# Charge and packing in an antibody interface with a phage RNA polymerase subunit

This site posed a mixed chemical problem: an acidic loop, arginine-bearing strands and a phenylalanine all had to be accommodated by one antibody Fv. The target was a DNA-directed RNA polymerase II subunit from unclassified Caudoviricetes, possibly a single domain of it. All structures and binding effects were computed, not measured, and may be mistaken.

Target: MTEQKRKEIRRLEKLHGVKVGERIRLRIQSTLRDEEVDSDGVHEIRGKVYQVYERFVVIKTSFGTHPSYFWSDFEKWRVV

Starting design: VH: QVQLQQSGAELARPGASVKLSCKASGYTFTKAIIQWLKQRPGQGLEWIGAINPENGYTKFTQKFKDKATLTADKSSTTAYMQLSSLASEDSAVYYCARLKESNYSMDYWGQGTTLTVSS VL: QAVVTQESALTTSPGETVTLTCRSSTGAVTEWNYVNWVQEKPDHLFTGLIGGTSKRVPGVPARFSGSLIGDKAALIITGAQTEDEAIYFCALDDDGVSVFGGGTKLTVL

Computed backbone of the complex, before any changes:
């Protein structure tokens, strides 16, 4: 990883208030109920911040998937 | 109805391998995690590991990393655990259990498979 | 690796409230441990009760609740019934893997 790329990552981390490798929880509200949504209509994603980009963030989930989220969605769903 | 149907009792010799199965039904197999657990007589539960059937991703307790191999077959909706280099301490009842990612619950369990390792 | 500790046995009576606890050797139990409570009845019948610390599995009676109390996780049975006589296990997420307690045998007399 180049020094230029490392600086860009630090910039994006500061801009969005995250750290690569940070544990995160997302609570995604759904209007539909299914087997993946708990009793209050919420779907949880648990994982770590994997990669940060100008428009979106990639999460590495606890079960080996890599969903990406626009920053506006990430900030809306993030549990502090 | 969610059901996890495990394979029947196994008798094995030391040094052998065994492959246990866990047939899932009543839900979309690729949308939940399958965990594996060990219970020896008079002892609590030990968590062995888990597999994500969607992509084959696995995770193990360190103790079991070299003992257990987990696989899943989407077409038969069946998870498998292979135990290698069997020894007397591997004699136990083995369970599979479903883990729902959305609420992190171990909600449905198989009936267990008894493995006996004897010389 | 954490050692997860539960009471070995508790006795209660029908209608009483009983609290089972779950502690970790490595520190306080938190929401990041995603505590599970699981019931074992005779003939190796396992069912999930609580996941994610406090979320009741659908179909589980409302008398079962989960929470954090001080530095421990707790399973609270409000108004115990005779069919609640069972072994109760807690499980904690420890560095991405689950660790089970030794189980609490609950007797309801």
């Amino acid at each position: 990883m180049t020094e230029q790329k490392r600086k860009e990552i630090r910039r994006l981390e500061k801009l969005h208030g995250v750290k690569v490798g940070e544990r995160i929880r997302l609570r995604i509200q759904s209007t539909l109920r299914d087997e993946e949504v708990d009793s209050d209509g919420v779907h949880e994603i648990r994982g770590k911040v994997y990669q940060v980009y100008e428009r979106f963030v990639v999460i590495k989930t606890s079960f080996g998937t890599h969903p990406s989220y626009f920053w506006s969605d990430f900030e809306k769903w993030r549990v502090v | 109805q969610v059901q996890l149907q495990q394979s029947g009792a196994e008798l094995a010799r030391p040094g052998a391998s065994v492959k246990l199965s866990c047939k899932a039904s009543g839900y979309t197999f690729t949308k939940a995690i399958i965990q594996w657990l060990k219970q020896r007589p008079g002892q609590g539960l030990e968590w062995i590991g888990a597999i994500n059937p969607e992509n084959g991703y696995t995770k193990f307790t360190q103790k079991f990393k070299d003992k257990a191999t987990l696989t899943a077959d989407k077409s038969s909706t069946t998870a498998y655990m292979q135990l290698s280099s069997l020894a007397s301490e591997d004699s136990a009842v083995y369970y599979c259990a479903r883990l729902k990612e959305s609420n992190y619950s171990m909600d449905y369990w198989g009936q267990g498979t008894t493995l006996t390792v004897s010389s | 690796q954490a050692v997860v500790t539960q009471e070995s046995a508790l006795t209660t009576s029908p209608g009483e409230t009983v609290t089972l606890t779950c502690r970790s050797s490595t520190g306080a139990v938190t929401e990041w441990n995603y505590v599970n409570w699981v019931q074992e009845k005779p003939d190796h019948l396992f069912t999930g009760l609580i996941g994610g610390t406090s979320k009741r599995v659908p179909g589980v009676p409302a008398r079962f609740s989960g929470s954090l109390i001080g530095d421990k996780a707790a399973l609270i049975i409000t108004g115990a019934q005779t069919e609640d006589e069972a072994i109760y296990f807690c499980a904690l997420d420890d560095d991405g893997v689950s660790v089970f307690g030794g189980g609490t045998k609950l007797t309801v007399l």

Numbering ran sequentially along each chain. Each mutant was compared with the template, the best design up to that point.

## The edges of the site

The first mutant changed heavy-chain N to D at position 55 and K to R at 100, and light-chain K to R at 55. The old residues had bonded, respectively, to the target's G64 backbone, E35 backbone and D38 carboxylate. Predicted binding was reduced. No reliable pose emerged to explain why.

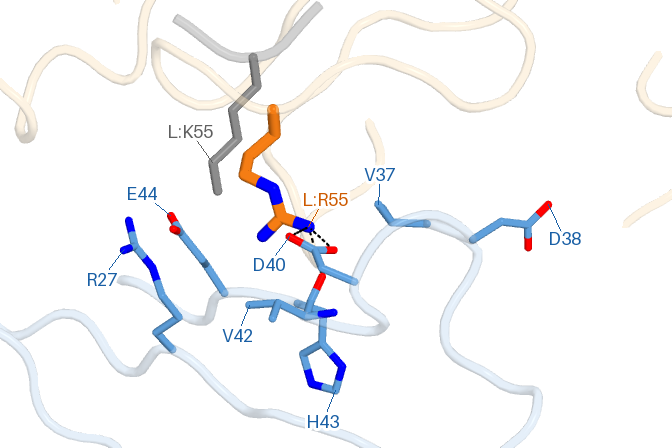
Light-chain K to R at 55 near target R27 and D38, with the old side chain gray, the new orange and the target blue. The close-ups each come from a single predicted structure, whose polar contacts are dashed; the description keeps to bonds found in a majority of the models.

Heavy-chain I to P at 33 and Y to W at 57 replaced two residues packed against target F63. This mutant scored below the template and could not be placed confidently. Proline's rigidity or tryptophan's bulk may have disturbed that packing.

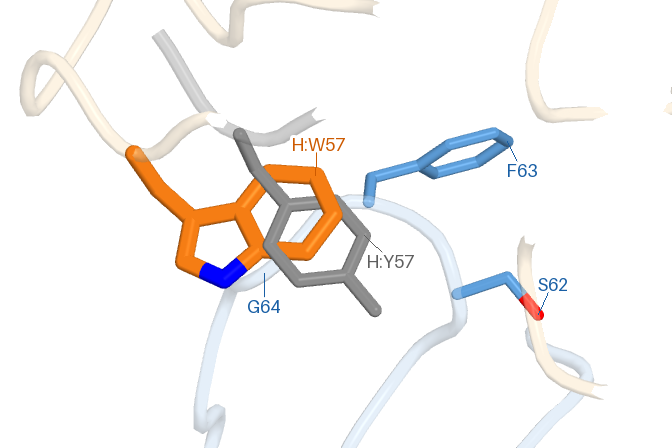
Heavy-chain Y to W at 57 beside target F63 and G64.

Next came heavy-chain N to L at 52, N to Q at 55 and E to N at 101. The asparagines had hydrogen-bonded to the target backbone at F63 and G64, while E101 lay against F63. Predicted binding fell sharply, and the pose was uncertain. Leucine's inability to make the side-chain hydrogen bond was one possible cause.

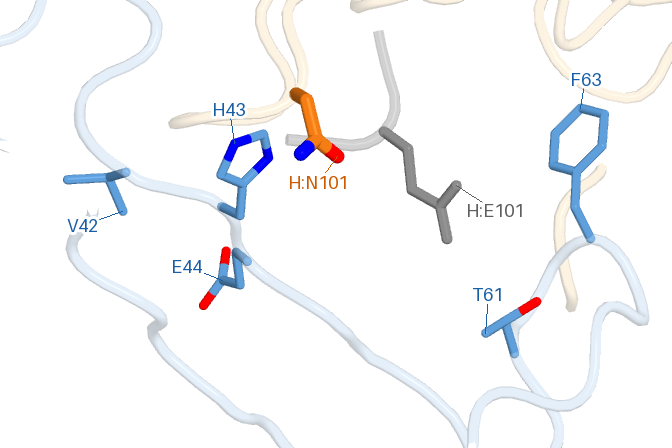
Heavy-chain E to N at 101 near target E44 and F63.

## The acidic loop

Heavy-chain N103, resting on target D38, and D107, without a steady contact, were both changed to S. Predicted binding was essentially unchanged. Both serines bonded to target E36 and salt bridges formed nearby, but heavy-chain T28 lost E35, suggesting an even exchange.

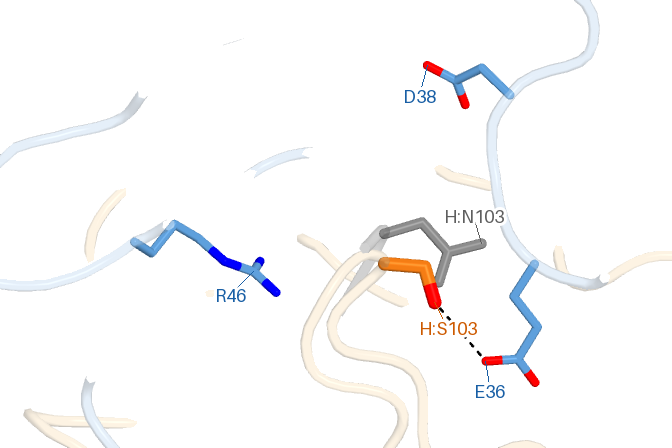
Heavy-chain N to S at 103 with target E36 and D38.

Heavy-chain K to R at 100 and S to D at 102 altered residues bonded to the backbone of target E35 and E36. The mutant scored about level with the template. R100 only grazed the loop, while D102 paired backbones with target E44, perhaps compensating.

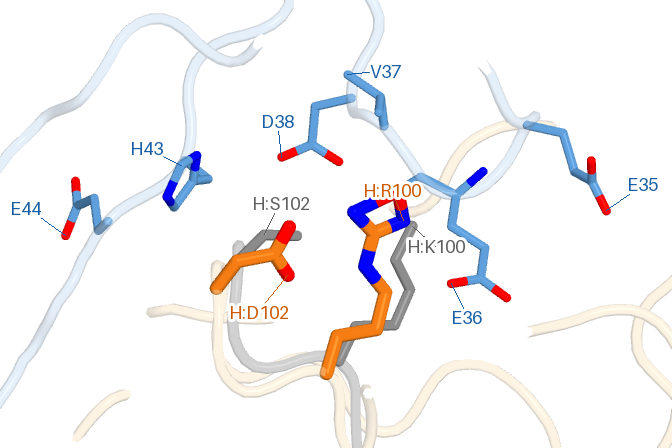
Heavy-chain changes at 100 and 102 near target E35, E36 and E44.

Another mutant combined heavy-chain Y to F at 27, N to R at 55 and S to G at 102. Y27 had brushed target E35; the others had bonded to G64 and E36. It was predicted to bind much more weakly, with no dependable pose. Glycine may have left the loop too flexible.

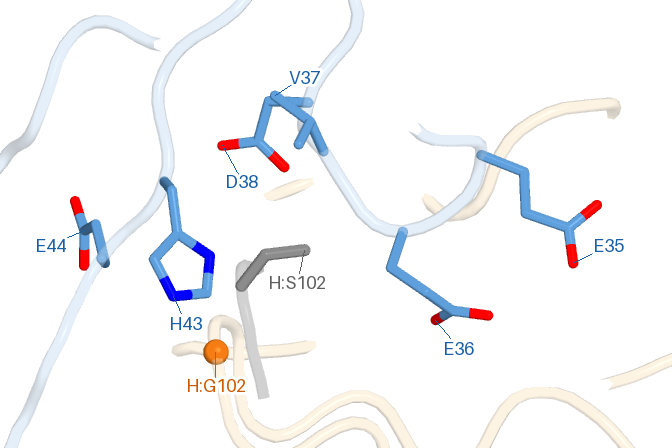
Heavy-chain S to G at 102 beside target E36 and H43.

## R46 and the surrounding surface

Heavy-chain N to G at 55 removed the amide bonded to target G64, and light-chain Y to F at 34 altered a ring lying on R25 and R46. The pair was predicted to diminish binding. The geometry was unresolved, although either lost polar group might have mattered.

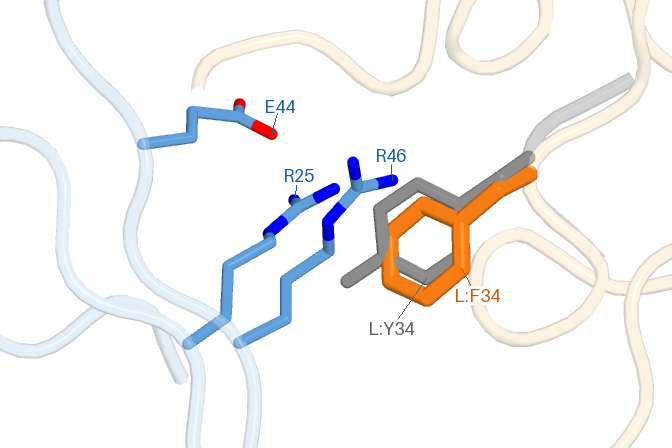
Light-chain Y to F at 34 with target R25, E44 and R46.

Heavy-chain S to Y at 102 and Y to F at 104 accompanied light-chain E to D at 31. These positions had bonded to target E36, bonded to R46 and skimmed R25, respectively. Predicted binding held steady. Y102 retained backbone bonding and packed against V37 and H43, possibly offsetting F104's loss of the R46 bond and F63 contact.

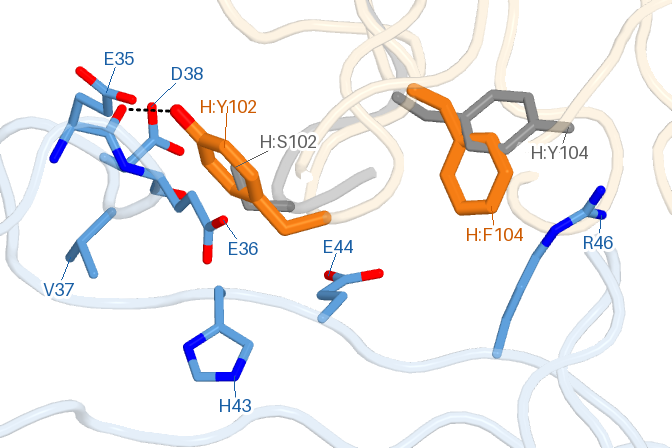
Heavy-chain changes at 102 and 104 among target E36, H43 and R46.

Heavy-chain K to V at 100 and S to I at 102 replaced partners of the acidic loop's backbone, while light-chain D to P at 93 removed a salt bridge to target R46. The mutant scored below the template, without a trustworthy pose. None of the new side chains could hydrogen-bond, a likely handicap here.

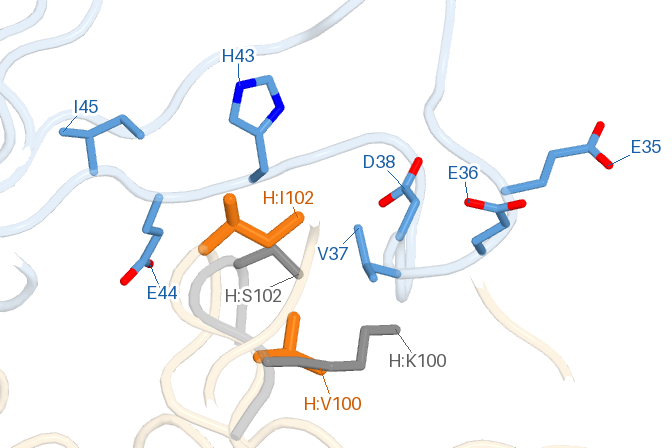
Heavy-chain changes at 100 and 102 beside target E35 through D38.

Heavy-chain K to Y at 100 and E to Y at 101 joined light-chain Y to W at 34, at contacts with target E35, F63 and R46, respectively. Predicted binding was greatly reduced. No convincing arrangement was found; crowding by the larger rings was conceivable.

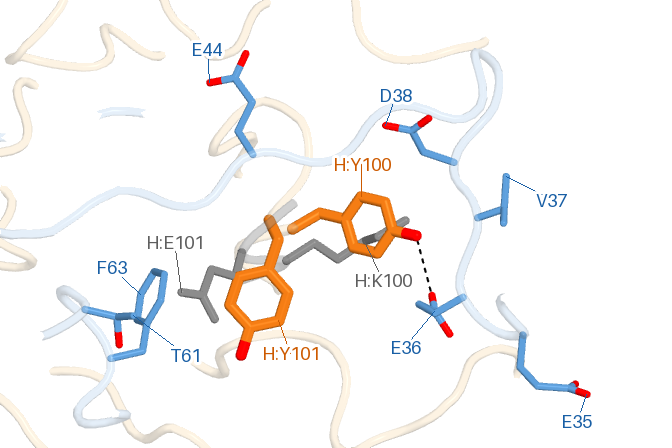
Heavy-chain tyrosines at 100 and 101 near target E35 and F63.

In the heavy chain, A to S at 32 and S to A at 105 involved no steady contacts, whereas N to D at 52 altered a partner of target F63's backbone. The mutant scored far below the template, its pose undetermined. Aspartate, like leucine earlier, lacked asparagine's hydrogen-bond donor.

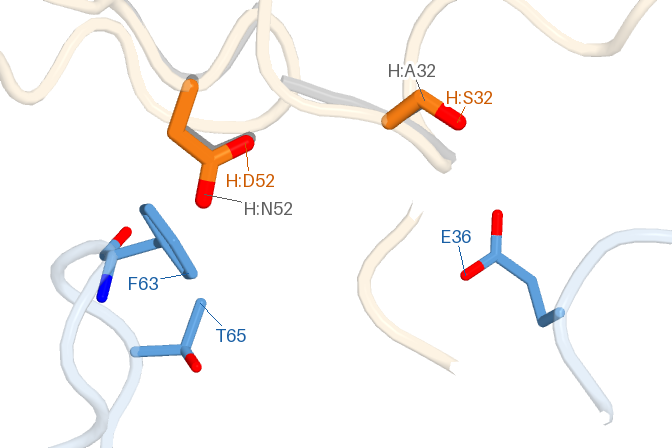
Heavy-chain changes at 32 and 52, overlaid on the template's pose, with target E36 and F63.

Light-chain E to D at 31 and Y to H at 34 modified a faint contact with target R25 and the packing on R25 and R46. Predicted binding barely moved. D31 formed salt bridges with both arginines and H34 bonded to R46, but heavy-chain T28 lost a bond to E35. The added polar contacts evidently brought no net benefit.

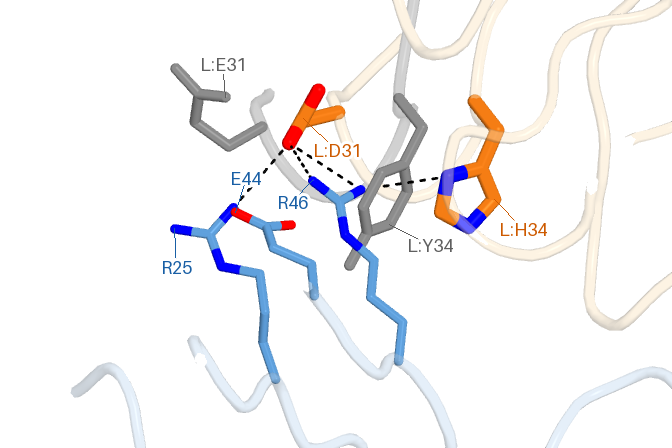
Light-chain changes at 31 and 34 with target R25 and R46.

## Side chains facing E36 and the basic strands

Heavy-chain A to F at 32, previously without a steady contact, was paired with K to R at 100, the partner of target E35's backbone. Predicted binding was greatly improved, and this mutant became the template. F32 packed on E35 and E36, R100 bonded to both backbones, and heavy-chain K31 gained a salt bridge to D34. Since R100 had appeared earlier without a gain, the ring probably mattered, perhaps by steadying the loop, but it was never tested alone.

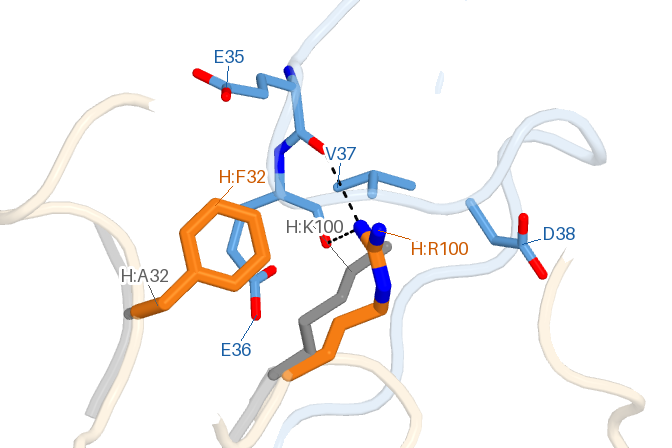
Heavy-chain A to F at 32 and K to R at 100 against target E35 and E36.

Heavy-chain N to S at 103 and Y to V at 104 were combined with light-chain D to Y at 95. N103 had grazed target D38 and R46, Y104 had packed on R46 and F63, and D95 had scarcely reached K48. The mutant was predicted to bind more tightly and became the template. Y95 lay across R23, R25, R46 and G47, bonding to R25 and S62. V104 stayed on R46, while S103 and heavy-chain R100 engaged D38. Aromatic rings suit arginine's flat, charged end, making Y95 a plausible contributor, though credit could not be separated.

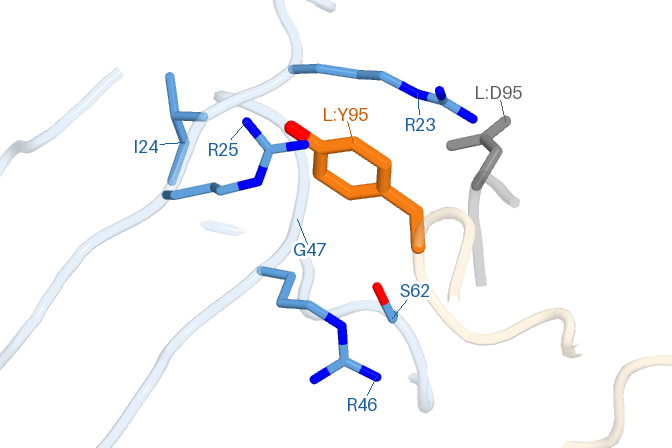
Light-chain D to Y at 95 among target R23, R25 and R46, with the old binder overlaid on the new pose.

Heavy-chain S to L at 102 and light-chain D to Y at 93 removed a hydroxyl bonded to target E36 and the carboxylate paired with R46. Predicted binding dropped steeply, leaving no credible pose. The earlier mutant lacking both groups had also declined, suggesting that at least one mattered.

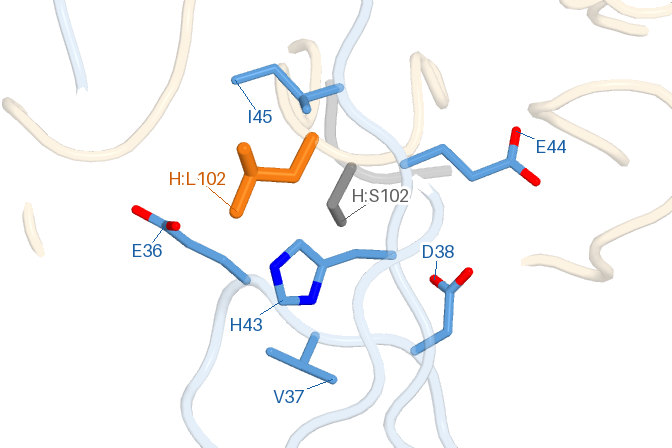
Heavy-chain S to L at 102 near target E36 and H43.

Heavy-chain L to P at 99 came with light-chain Y to W at 95 and G to D at 96. L99 had packed on target F63, Y95 had covered the arginines, and G96 had brushed R46, S62 and F63. The mutant scored far below the template. The pose shifted, P99 and D96 made no steady contacts, and W95 lost R25 and S62, so both patches apparently suffered.

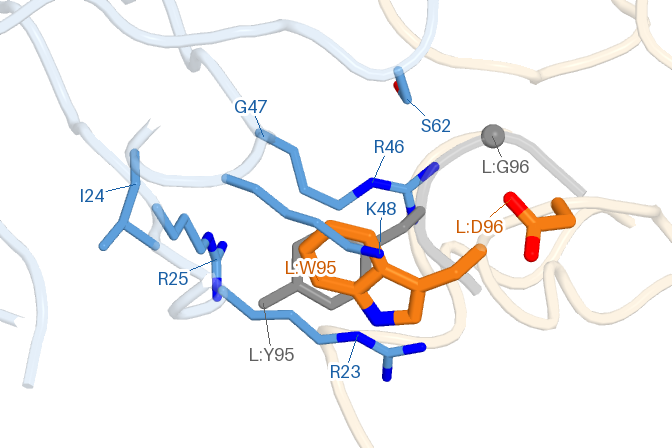
Light-chain changes at 95 and 96 near target R25, R46 and S62.

Heavy-chain L to R at 99 and light-chain Y to R at 95 revisited the F63 and arginine contacts. These changes were predicted to diminish binding severely. No firm pose was obtained, but a charge beside F63 and another among arginines both seemed unfavorable.

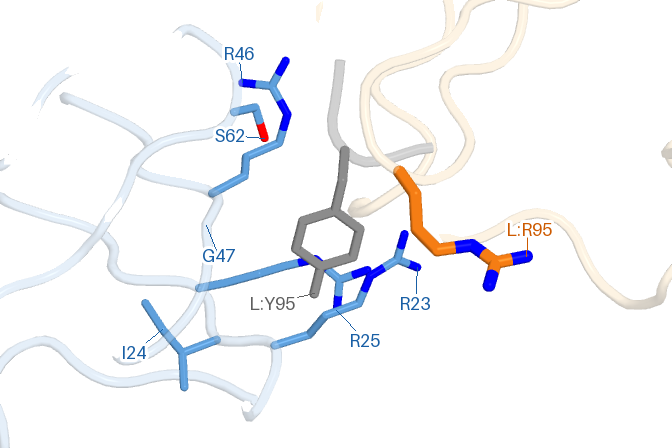
Light-chain Y to R at 95, overlaid on the template's pose, near target R23, R25 and R46.

Heavy-chain F to Y at 32, N to I at 55 and S to E at 103 altered packing on target E35 and E36 and bonds to G64 and D38. Predicted binding was reduced. Y32 moved toward V37, I55 packed without hydrogen-bonding, and E103 bonded to S39 instead, perhaps repelled by D38. Heavy-chain T28 switched from E35 to E36.

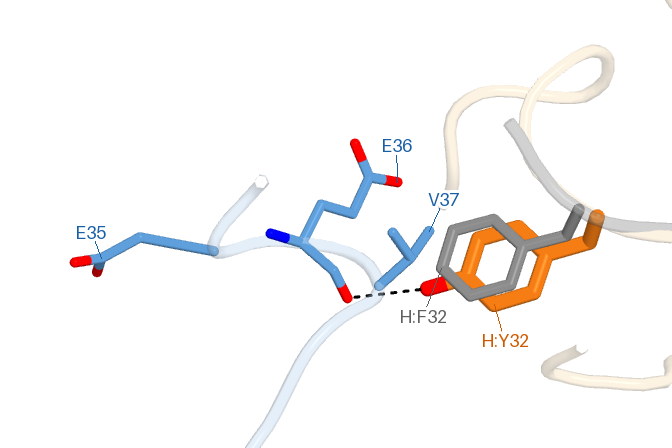
Heavy-chain F to Y at 32 with target E35, E36 and V37.

## The interface as a whole

The best design carried heavy-chain F32, R100, S103 and V104 with light-chain Y95. It scored far above the start, with a confidently modelled interface.

Final design: VH: QVQLQQSGAELARPGASVKLSCKASGYTFTKFIIQWLKQRPGQGLEWIGAINPENGYTKFTQKFKDKATLTADKSSTTAYMQLSSLASEDSAVYYCARLRESSVSMDYWGQGTTLTVSS VL: QAVVTQESALTTSPGETVTLTCRSSTGAVTEWNYVNWVQEKPDHLFTGLIGGTSKRVPGVPARFSGSLIGDKAALIITGAQTEDEAIYFCALDDYGVSVFGGGTKLTVL

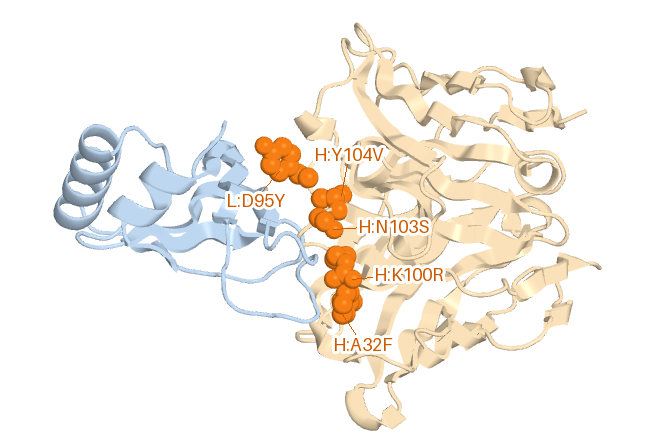
The final complex, with the target pale blue, the binder pale orange and side chains differing from the start as orange spheres.

The predictions favored covering three patches, although every inference rested on combined changes. At the target's acidic loop, D34 to D38, they favored heavy-chain F32 for packing, K31 and R100 for positive charge, and hydrogen-bonding residues at 102 and 103. Around F63 and G64, they favored keeping heavy-chain I33, Y57, L99 and E101 for packing, with N52 and N55 bonding to the backbone. At R23, R25 and R46, they favored light-chain Y95 and acidic D93, with Y or H at 34.

Changes to avoid, judging by the mutants predicted to bind more weakly, included replacing either heavy-chain asparagine at 52 or 55, placing glycine or aliphatic side chains at heavy-chain 102, removing the carboxylate at light-chain 93, and bringing positive charge against the target's arginines.